The target was an ABC transporter ATPase from Flavobacteriales, possibly a single domain of it.

Target sequence: MIVDFNLLDDSSRVWIFQSDKIISDDKIDLIKSELKTFLPNWSSHGKELKCSFEIKFNLFIIIGVDSSVNNASGCSIDTLTNFIFDIQSKTDLNFFNRLAIAYKLNDKTCINSMSKIKEMIKTNEFFSDTIVYNNLVKTKKEYIDAWETLAINSWHKNLFI

Starting minibinder: QIKLSKASRRILESLAEELAKARKDLDYDEDEALFKMLFGPFKDYFDSNGFDLTDSEFEKLLKRLLRHHRHHRGGDDDDDDDDDDDDDQ

Here is the predicted structure of the unmutated complex.
């Protein structure tokens, strides 16, 4: 069953799938349509998952499962992963490029390669207090509290070495 | 023997491709330094997505994928490469 994201418990498991480039509005509409078909039929051990999604900043797909109701299994996670690969084939996007770095510049969400970010550090265009997106958060509480964070407070601090 | 789902193998192969690009783009020649910067933070994420490997197993598997080209000889036709490369890495 699919619910509004706000109705998920704070302990809900989340997955964040970041695109390698900004997602056009037409592709956003496609992704939303595909999610609305996929999520109601997504199950674990023959039991329905209480789940939701958000699409943020024309860049991120956030999937949530309310672990207070039913947990995703290994097979459920594989099914979700295969769904994301299907989205990739339909949109020509890559959601598994972990070296594409999203950040906020002048209140806009931007994305660049790690090599470009390291250049920007040298040219004073990317700082330890630049807002980044820690896609490694695992719960809804972490997503709310720590997904958008300072580069120094995330694994992104390693870019300044 | 390491048993991975098809989805987990595709994720691992995608990560191997990105690490290969990072070596070229970042001018890093030291695999250990690159792995430490990128690999450690991401392993917990991949474990949450069903990898279930030790750090050593994950590193070994990823390094093997970095040595092999996409296509593979033998009994597997899906471009999966299970054989070790003759190149010294």
């Amino acid at each position: 069953m699919i619910v509004d994201f706000n109705l998920l418990d704070d302990s809900s498991r989340v997955w964040i799938f970041q695109s390698d480039k900004i997602i056009s509005d037409d592709k956003i509409d496609l992704i939303k349509s595909e999610l609305k078909t996929f999520l109601p039929n997504w199950s674990s051990h023959g039991k329905e998952l209480k789940c939701s999604f958000e699409i943020k900043f024309n860049l991120f797909i956030i999937i949530g499962v309310d672990s207070s109701v039913n947990n995703a299994s290994g097979c459920s996670i594989d099914t979700l992963t295969n769904f994301i690969f299907d989205i990739q084939s339909k949109t020509d996007l890559n959601f598994f490029n972990r070296l594409a770095i999203a950040y906020k510049l002048n209140d806009k969400t931007c994305i660049n390669s790690m090599s470009k970010i390291k250049e920007m550090i040298k040219t004073n265009e990317f700082f330890s207090d630049t807002i980044v997106y820690n896609n490694l958060v695992k719960t809804k509480k972490e997503y709310i509290d720590a997904w958008e964070t300072l580069a120094i407070n995330s694994w992104h601090k390693n870019l300044f070495i | 023997q390491i048993k991975l789902s098809k989805a987990s193998r595709r994720i691992l192969e995608s990560l191997a491709e990105e690490l290969a690009k990072a070596r070229k783009d970042l001018d890093y020649d030291e695999d250990e330094a690159l792995f430490k910067m990128l690999f450690g933070p991401f392993k917990d994420y991949f474990d949450s997505n069903g990898f279930d490997l030790t750090d050593s197993e994950f590193e070994k598997l990823l390094k093997r994928l970095l040595r092999h080209h996409r296509h593979h000889r033998g009994g597997d036709d899906d471009d999966d490469d299970d054989d070790d490369d003759d190149d010294d890495q």

All structures and binding outcomes here were computed, not measured.

The first variant changed the binder with Ala7→Thr, Arg10→Tyr and Phe42→Trp. The predicted consequence was weakened binding, and it was discarded. Ala7 had rested on the target's Asp78 and Thr81, Arg10 on its Phe85, and Phe42 on its Arg98. The added bulk may have crowded these sites, but the variant could not be placed reliably enough to tell.

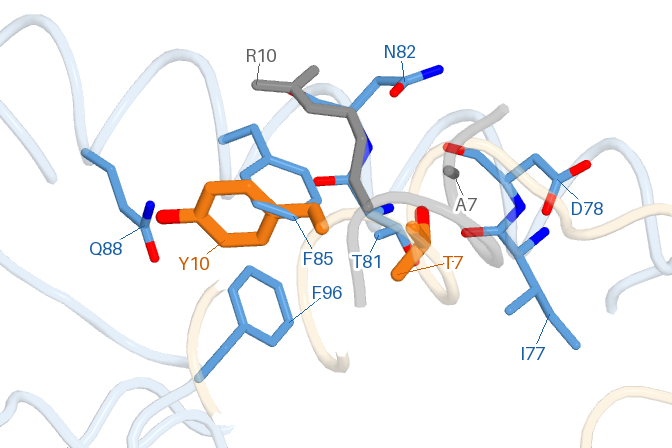
Ala7→Thr and Arg10→Tyr, overlaid on the earlier pose near target Asp78, Thr81 and Phe85, with old side chains gray, new ones orange and target residues blue. These views use one predicted model apiece and draw its polar contacts as dashes; a bond that most other predictions lack is treated as absent in the text.

Modelled binding after Tyr28→Glu, Tyr45→Leu and Ser48→Asn was about the same, so the starting sequence remained the working design. In the binder's second helix, Leu45 lay against target Arg98 as tyrosine had, while Asn48 turned glancing contacts into hydrogen bonds with target Arg13 and Trp15. Loop position 28 lost its faint touch on target Lys118. The new bonds brought no net benefit.

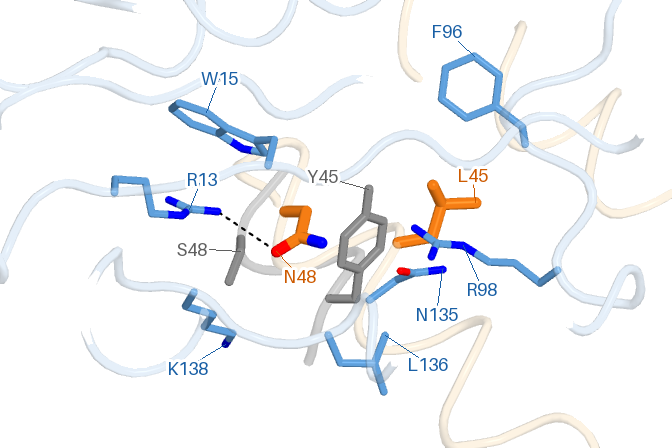
Ser48→Asn and Tyr45→Leu with target Arg13, Trp15 and Arg98.

Once Ser14→His and Phe46→Ile were made, the predicted interaction was undermined, and both were dropped. Ser14, in the first helix, had only grazed target Asn94 and Phe96, and Phe46 had no lasting target contact. With no dependable model of the new complex, the contacts left the loss unexplained.

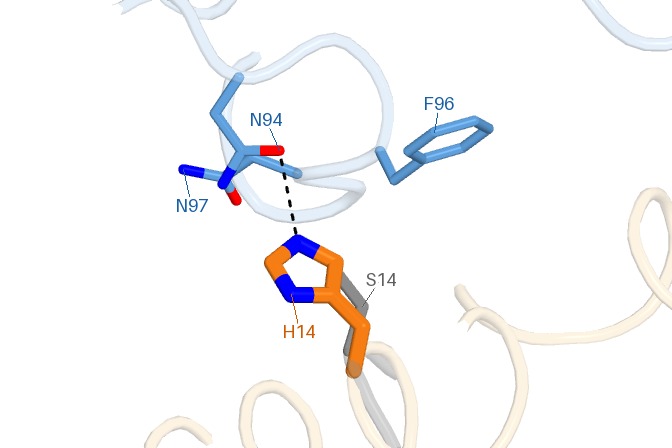
Ser14→His beside target Asn94, Phe96 and Asn97.

Leu19→Pro with Tyr45→Phe greatly weakened predicted binding and was rejected. Leu19 had brushed target Leu99, and Tyr45 had leaned on target Arg98; the variant found no convincing pose. Proline lacks the backbone NH that a helix needs, so disruption of the first helix was a plausible cause, though untested alone.

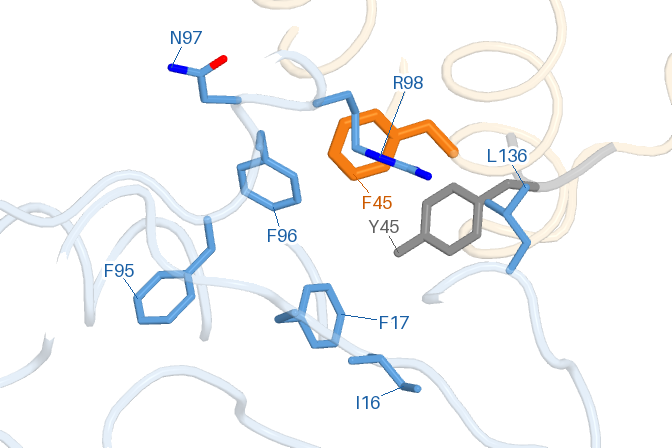
Tyr45→Phe near target Phe96, Arg98 and Leu136.

Binding after Glu18→Gln and Leu26→Trp was computed to be stronger, and this variant became the working design. Glu18 had hydrogen-bonded to target Asn97. Gln18 instead bonded to the backbone of target Phe96 and Arg98 while lying against Asn97 and Leu99. An amide can both donate and accept hydrogen bonds, which may suit this exposed loop backbone better than a carboxylate. In the binder's loop, Trp26 kept leucine's contact with target Met114 and exchanged Ser115 for Lys118.

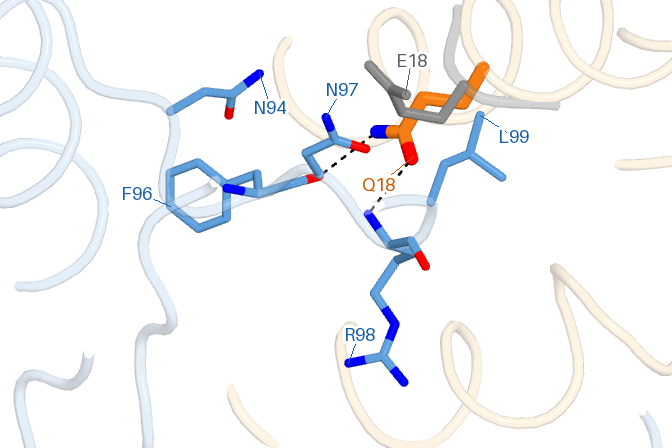
Glu18→Gln beside target Phe96, Asn97, Arg98 and Leu99.

With Phe42→Val and Asp44→Lys in place, the modelled interaction suffered, and neither was kept. The short valine scarcely reached target Arg98, which the phenyl ring had covered. Lys44 touched target Leu136 as aspartate had, but put a positive charge near Arg98. Either lost packing or repulsion could have been responsible.

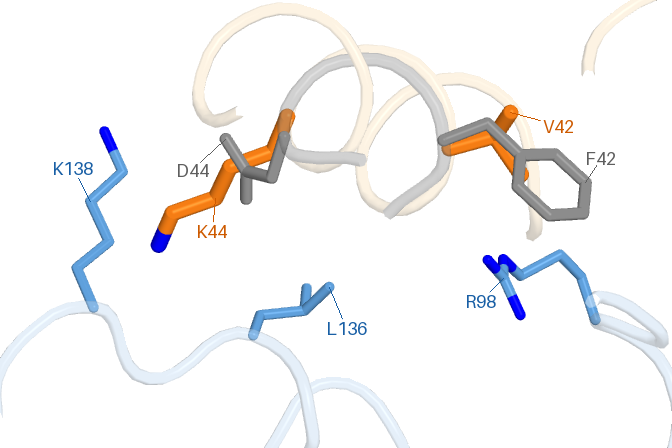
Asp44→Lys and Phe42→Val with target Arg98, Leu136 and Lys138.

The expected consequence of Ala7→Ser, Ile11→Leu and Tyr45→Ile was preserved binding, leaving the working design unchanged. Ser7 added a hydrogen bond to target Asp78, and Leu11 covered the target's Thr81, Phe85 and Phe96 just as isoleucine had. Position 45 moved from target Phe96 to Arg98, which also gained a salt bridge from binder Asp44, while binder Leu38 left target Leu99. Gains and losses apparently balanced.

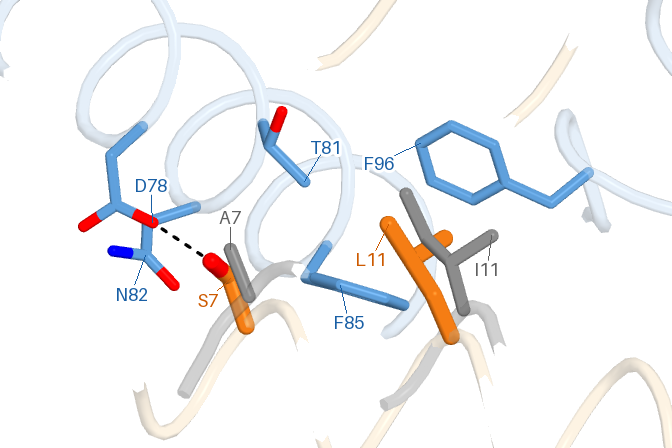
Ala7→Ser and Ile11→Leu against target Asp78, Thr81, Phe85 and Phe96.

Predicted binding after Ile11→Val and Pro41→Arg was also essentially the same, and the pair was not adopted. Val11 lost target Thr81 but still met Phe85 and Phe96, suggesting that the aromatic rings were the more important partners. Arg41 retained proline's contact with target Trp155 but not Leu136, and binder Leu34 picked up target Lys118.

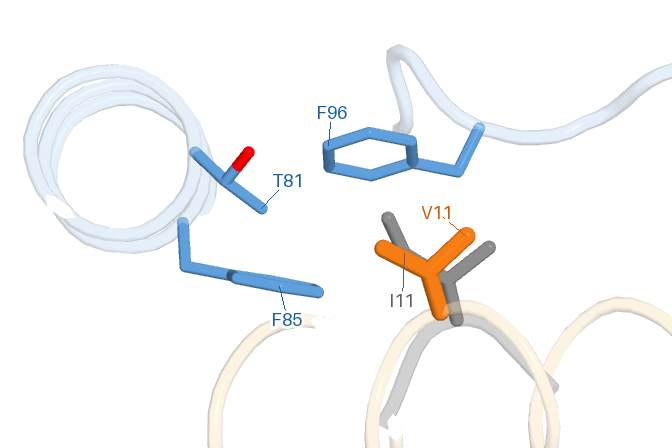
Ile11→Val with target Thr81, Phe85 and Phe96.

Once Ser5→Arg, Ala7→Gly and Lys36→Tyr were made, the computed interaction matched that of the working design, which stayed. Arg5 traded serine's hydrogen bond to target Asp78 for packing along Gly74, Cys75 and Asp78. Gly7 gave up alanine's packing but bonded to Asp78 through its backbone, perhaps compensating, and binder Arg10 bonded to target Asn82. Position 36 made no persistent contact in either form.

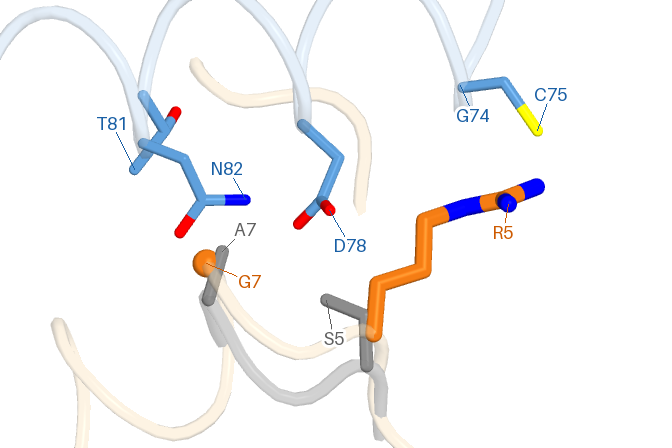
Ala7→Gly and Ser5→Arg near target Gly74, Cys75 and Asp78.

Leu15→Tyr, Gly40→Leu and Ser48→Lys together strengthened predicted binding greatly, and all were carried forward. Where leucine had barely reached target Arg98, Tyr15 stacked against it and formed a hydrogen bond. Leu40 laid a hydrophobic side chain on target Trp155, where glycine had offered nothing, and probably steadied the helix too. Ser48 had bonded to target Arg13 and Trp15 in the working design. Lys48 held Arg13 through its backbone, stretched along Trp15 and Lys138, and bonded to the backbone of Asn135 and Val137, as suits an amine among carbonyls. Binder Pro41 and Asp44 also engaged Arg98. The gain could not be assigned to any single replacement.

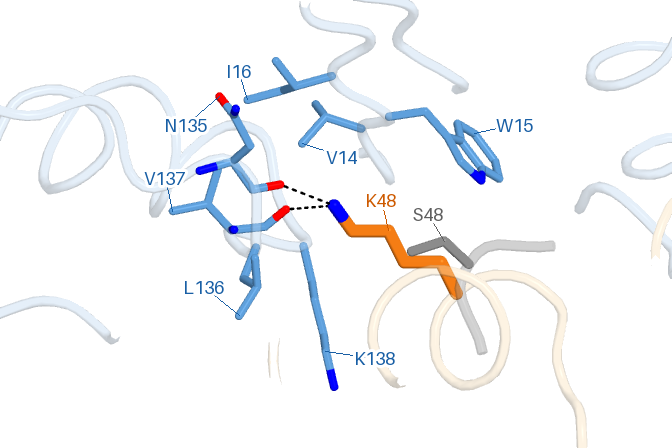
Ser48→Lys among target Trp15, Asn135, Val137 and Lys138.

Modelled binding after Ile11→Ala and Pro41→Trp was much weaker, and the variant was set aside. Ala11 kept target Phe96 but lost Thr81 and Phe85. Trp41 spread onto target Leu99 and Met114 but lacked proline's backbone hydrogen bond to Arg98. Meanwhile binder Leu38 lost those same Leu99 and Met114 contacts, and binder Phe42 left Arg98, suggesting that the large ring displaced existing packing.

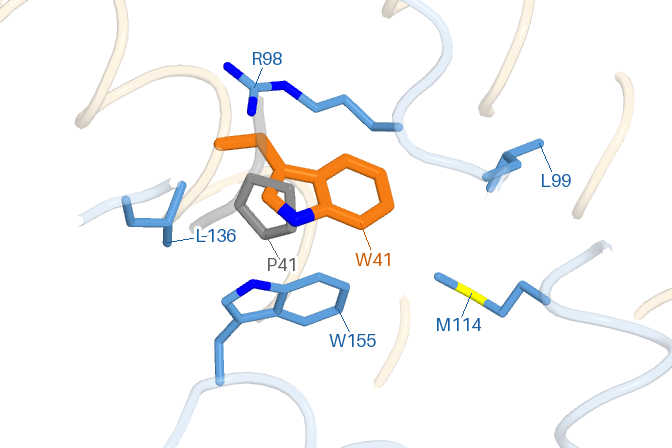
Pro41→Trp with target Arg98, Leu99, Met114 and Trp155.

With Ile11→Gln, Phe42→Arg and Asn49→His, the predicted interaction was severely undermined, so none was retained. No trustworthy pose emerged. Glutamine may have been too polar for the target's Phe85 and Phe96, and arginine would have brought like charge to the site where Phe42 had covered target Arg98. The effect of altering Asn49, which had touched target Ile77, was unclear.

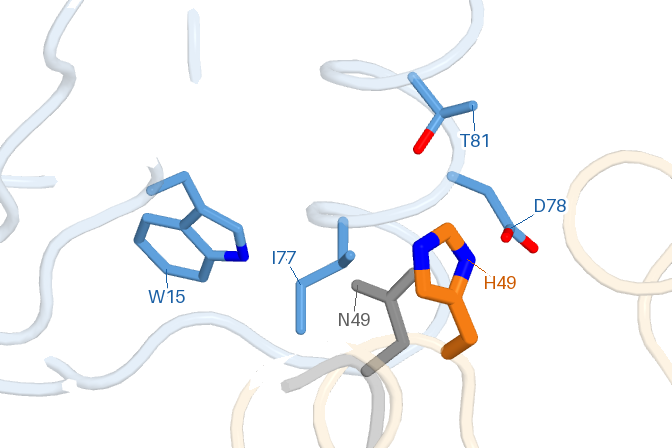
Asn49→His, overlaid on the earlier pose near target Trp15, Ile77 and Asp78.

The computed consequence of Ser5→Thr and Met37→Ala was strengthened binding, giving a new working design. Thr5 kept the hydrogen bond to target Asp78 and added packing against it. Met37 had touched the target's Met114, Lys118, Asn158 and Leu159, whereas Ala37 met only Asn158. Binder Leu38 now reached target Arg98 and Tyr45 regained target Phe96, although the Asp44 salt bridge disappeared. Trimming the methionine may have let the helix settle better, but its effect was not separated from the threonine's.

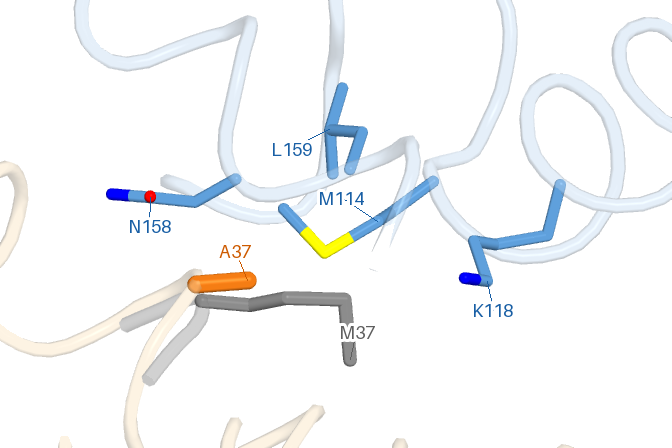
Met37→Ala with target Met114, Lys118, Asn158 and Leu159.

Binding after Tyr15→Met and Pro41→Glu was predicted to be far weaker, and both were discarded. Met15 lost tyrosine's packing on target Phe96 and Arg98, along with its hydrogen bond. Glu41 stayed on target Trp155 and formed a salt bridge with Arg98, but lost the backbone bond. A complementary charge evidently could not make up for what was removed.

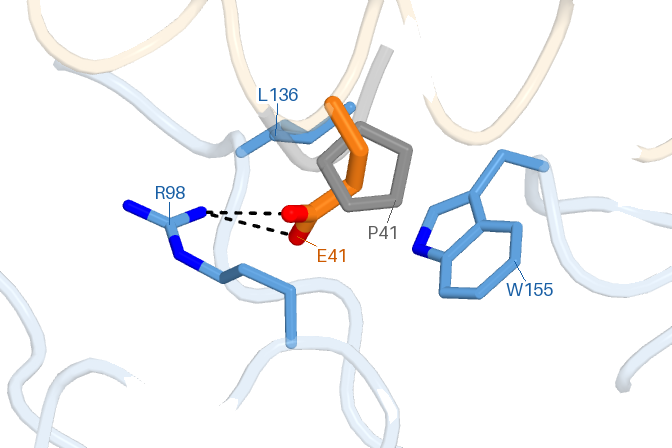
Pro41→Glu beside target Arg98, Leu136 and Trp155.

Once Lys21→Gln and Trp26→Leu were made, the modelled interaction was preserved, and the working design stood. Gln21 merely skimmed target Leu99, where lysine had made no stable contact. Leu26 covered the target's Met114, Ser115 and Lys118 as tryptophan had. This reversal hinted that Gln18 had contributed more to the earlier gain than Trp26, although the surrounding design had since changed.

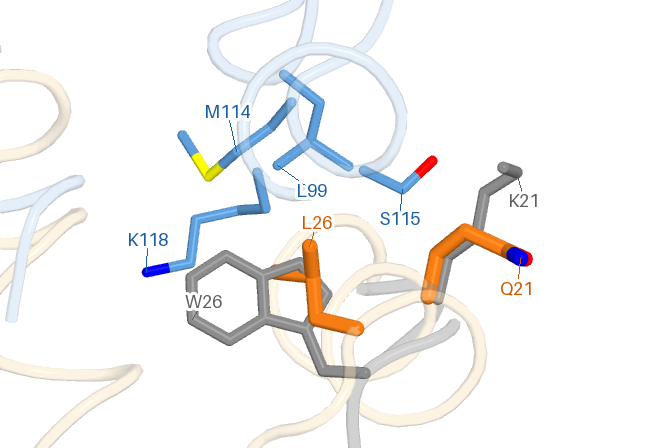
Trp26→Leu and Lys21→Gln with target Leu99, Met114, Ser115 and Lys118.

Pro41→Ile with Tyr45→Ile sharply weakened predicted binding and was rejected. Ile41 reproduced proline's contacts with target Arg98 and Trp155. Ile45, however, lost tyrosine's hydrogen bond to target Thr81 and its packing on Thr81 and Phe96. In the binder's first helix, Tyr15 lost its bond to Arg98, and Gln18 and Ala22 came off target Leu99. Isoleucine at 45 had been tolerated before, so either the tyrosine had grown more important in its new position or the replacement at 41 had shifted the helices.

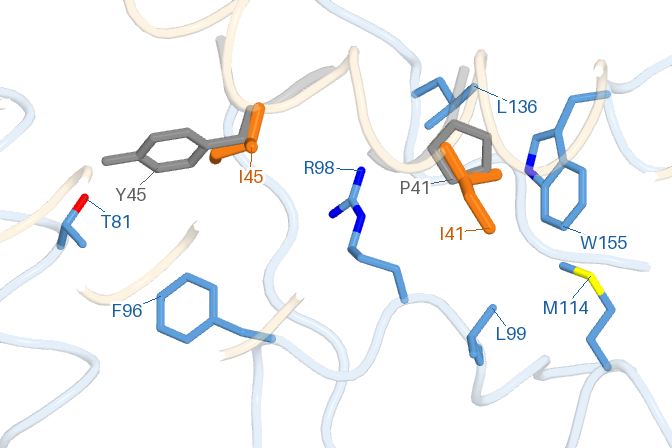
Pro41→Ile and Tyr45→Ile with target Thr81, Phe96, Arg98 and Trp155.

The best design overall carried Ser5→Thr, Leu15→Tyr, Glu18→Gln, Leu26→Trp, Met37→Ala, Gly40→Leu and Ser48→Lys. Its interface was modelled with confidence, and its predicted binding was far stronger than the starting design's.

Final sequence: QIKLTKASRRILESYAEQLAKARKDWDYDEDEALFKALFLPFKDYFDKNGFDLTDSEFEKLLKRLLRHHRHHRGGDDDDDDDDDDDDDQ

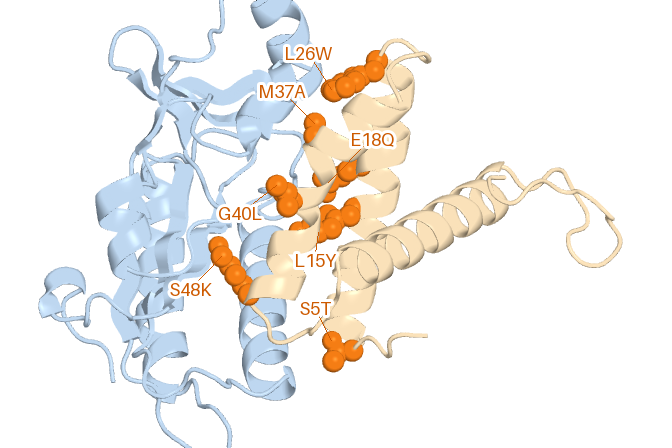
The final complex, with the target pale blue, the binder pale orange and side chains that differ from the start as orange spheres.

The predictions favored a binder that surrounded target Arg98 with tyrosine at 15, leucine at 38, proline at 41 and phenylalanine at 42, while glutamine at 18 bonded to the neighboring target backbone. The target's Phe85 and Phe96 called for a branched hydrophobic residue at 11, whether isoleucine, leucine or valine, with Tyr45 helping to cover Phe96. Around this core, the favored design placed leucine at 40 on target Trp155, lysine at 48 against the backbone of target Asn135 and Val137, a small hydroxyl-bearing residue at 5 beside target Asp78, and alanine at 37. Either leucine or tryptophan served at 26.

The choices to avoid, all inferred from combined replacements, were alanine or glutamine at 11, proline in the middle of the first helix, loss of Tyr15, and replacement of Phe42. Every variant that altered Pro41 after Tyr15 arrived also fared much worse. Extra hydrogen bonds, salt bridges or bulk did not reliably help, and the predictions favored keeping the packing around the target's Phe96, Arg98 and Leu99 intact.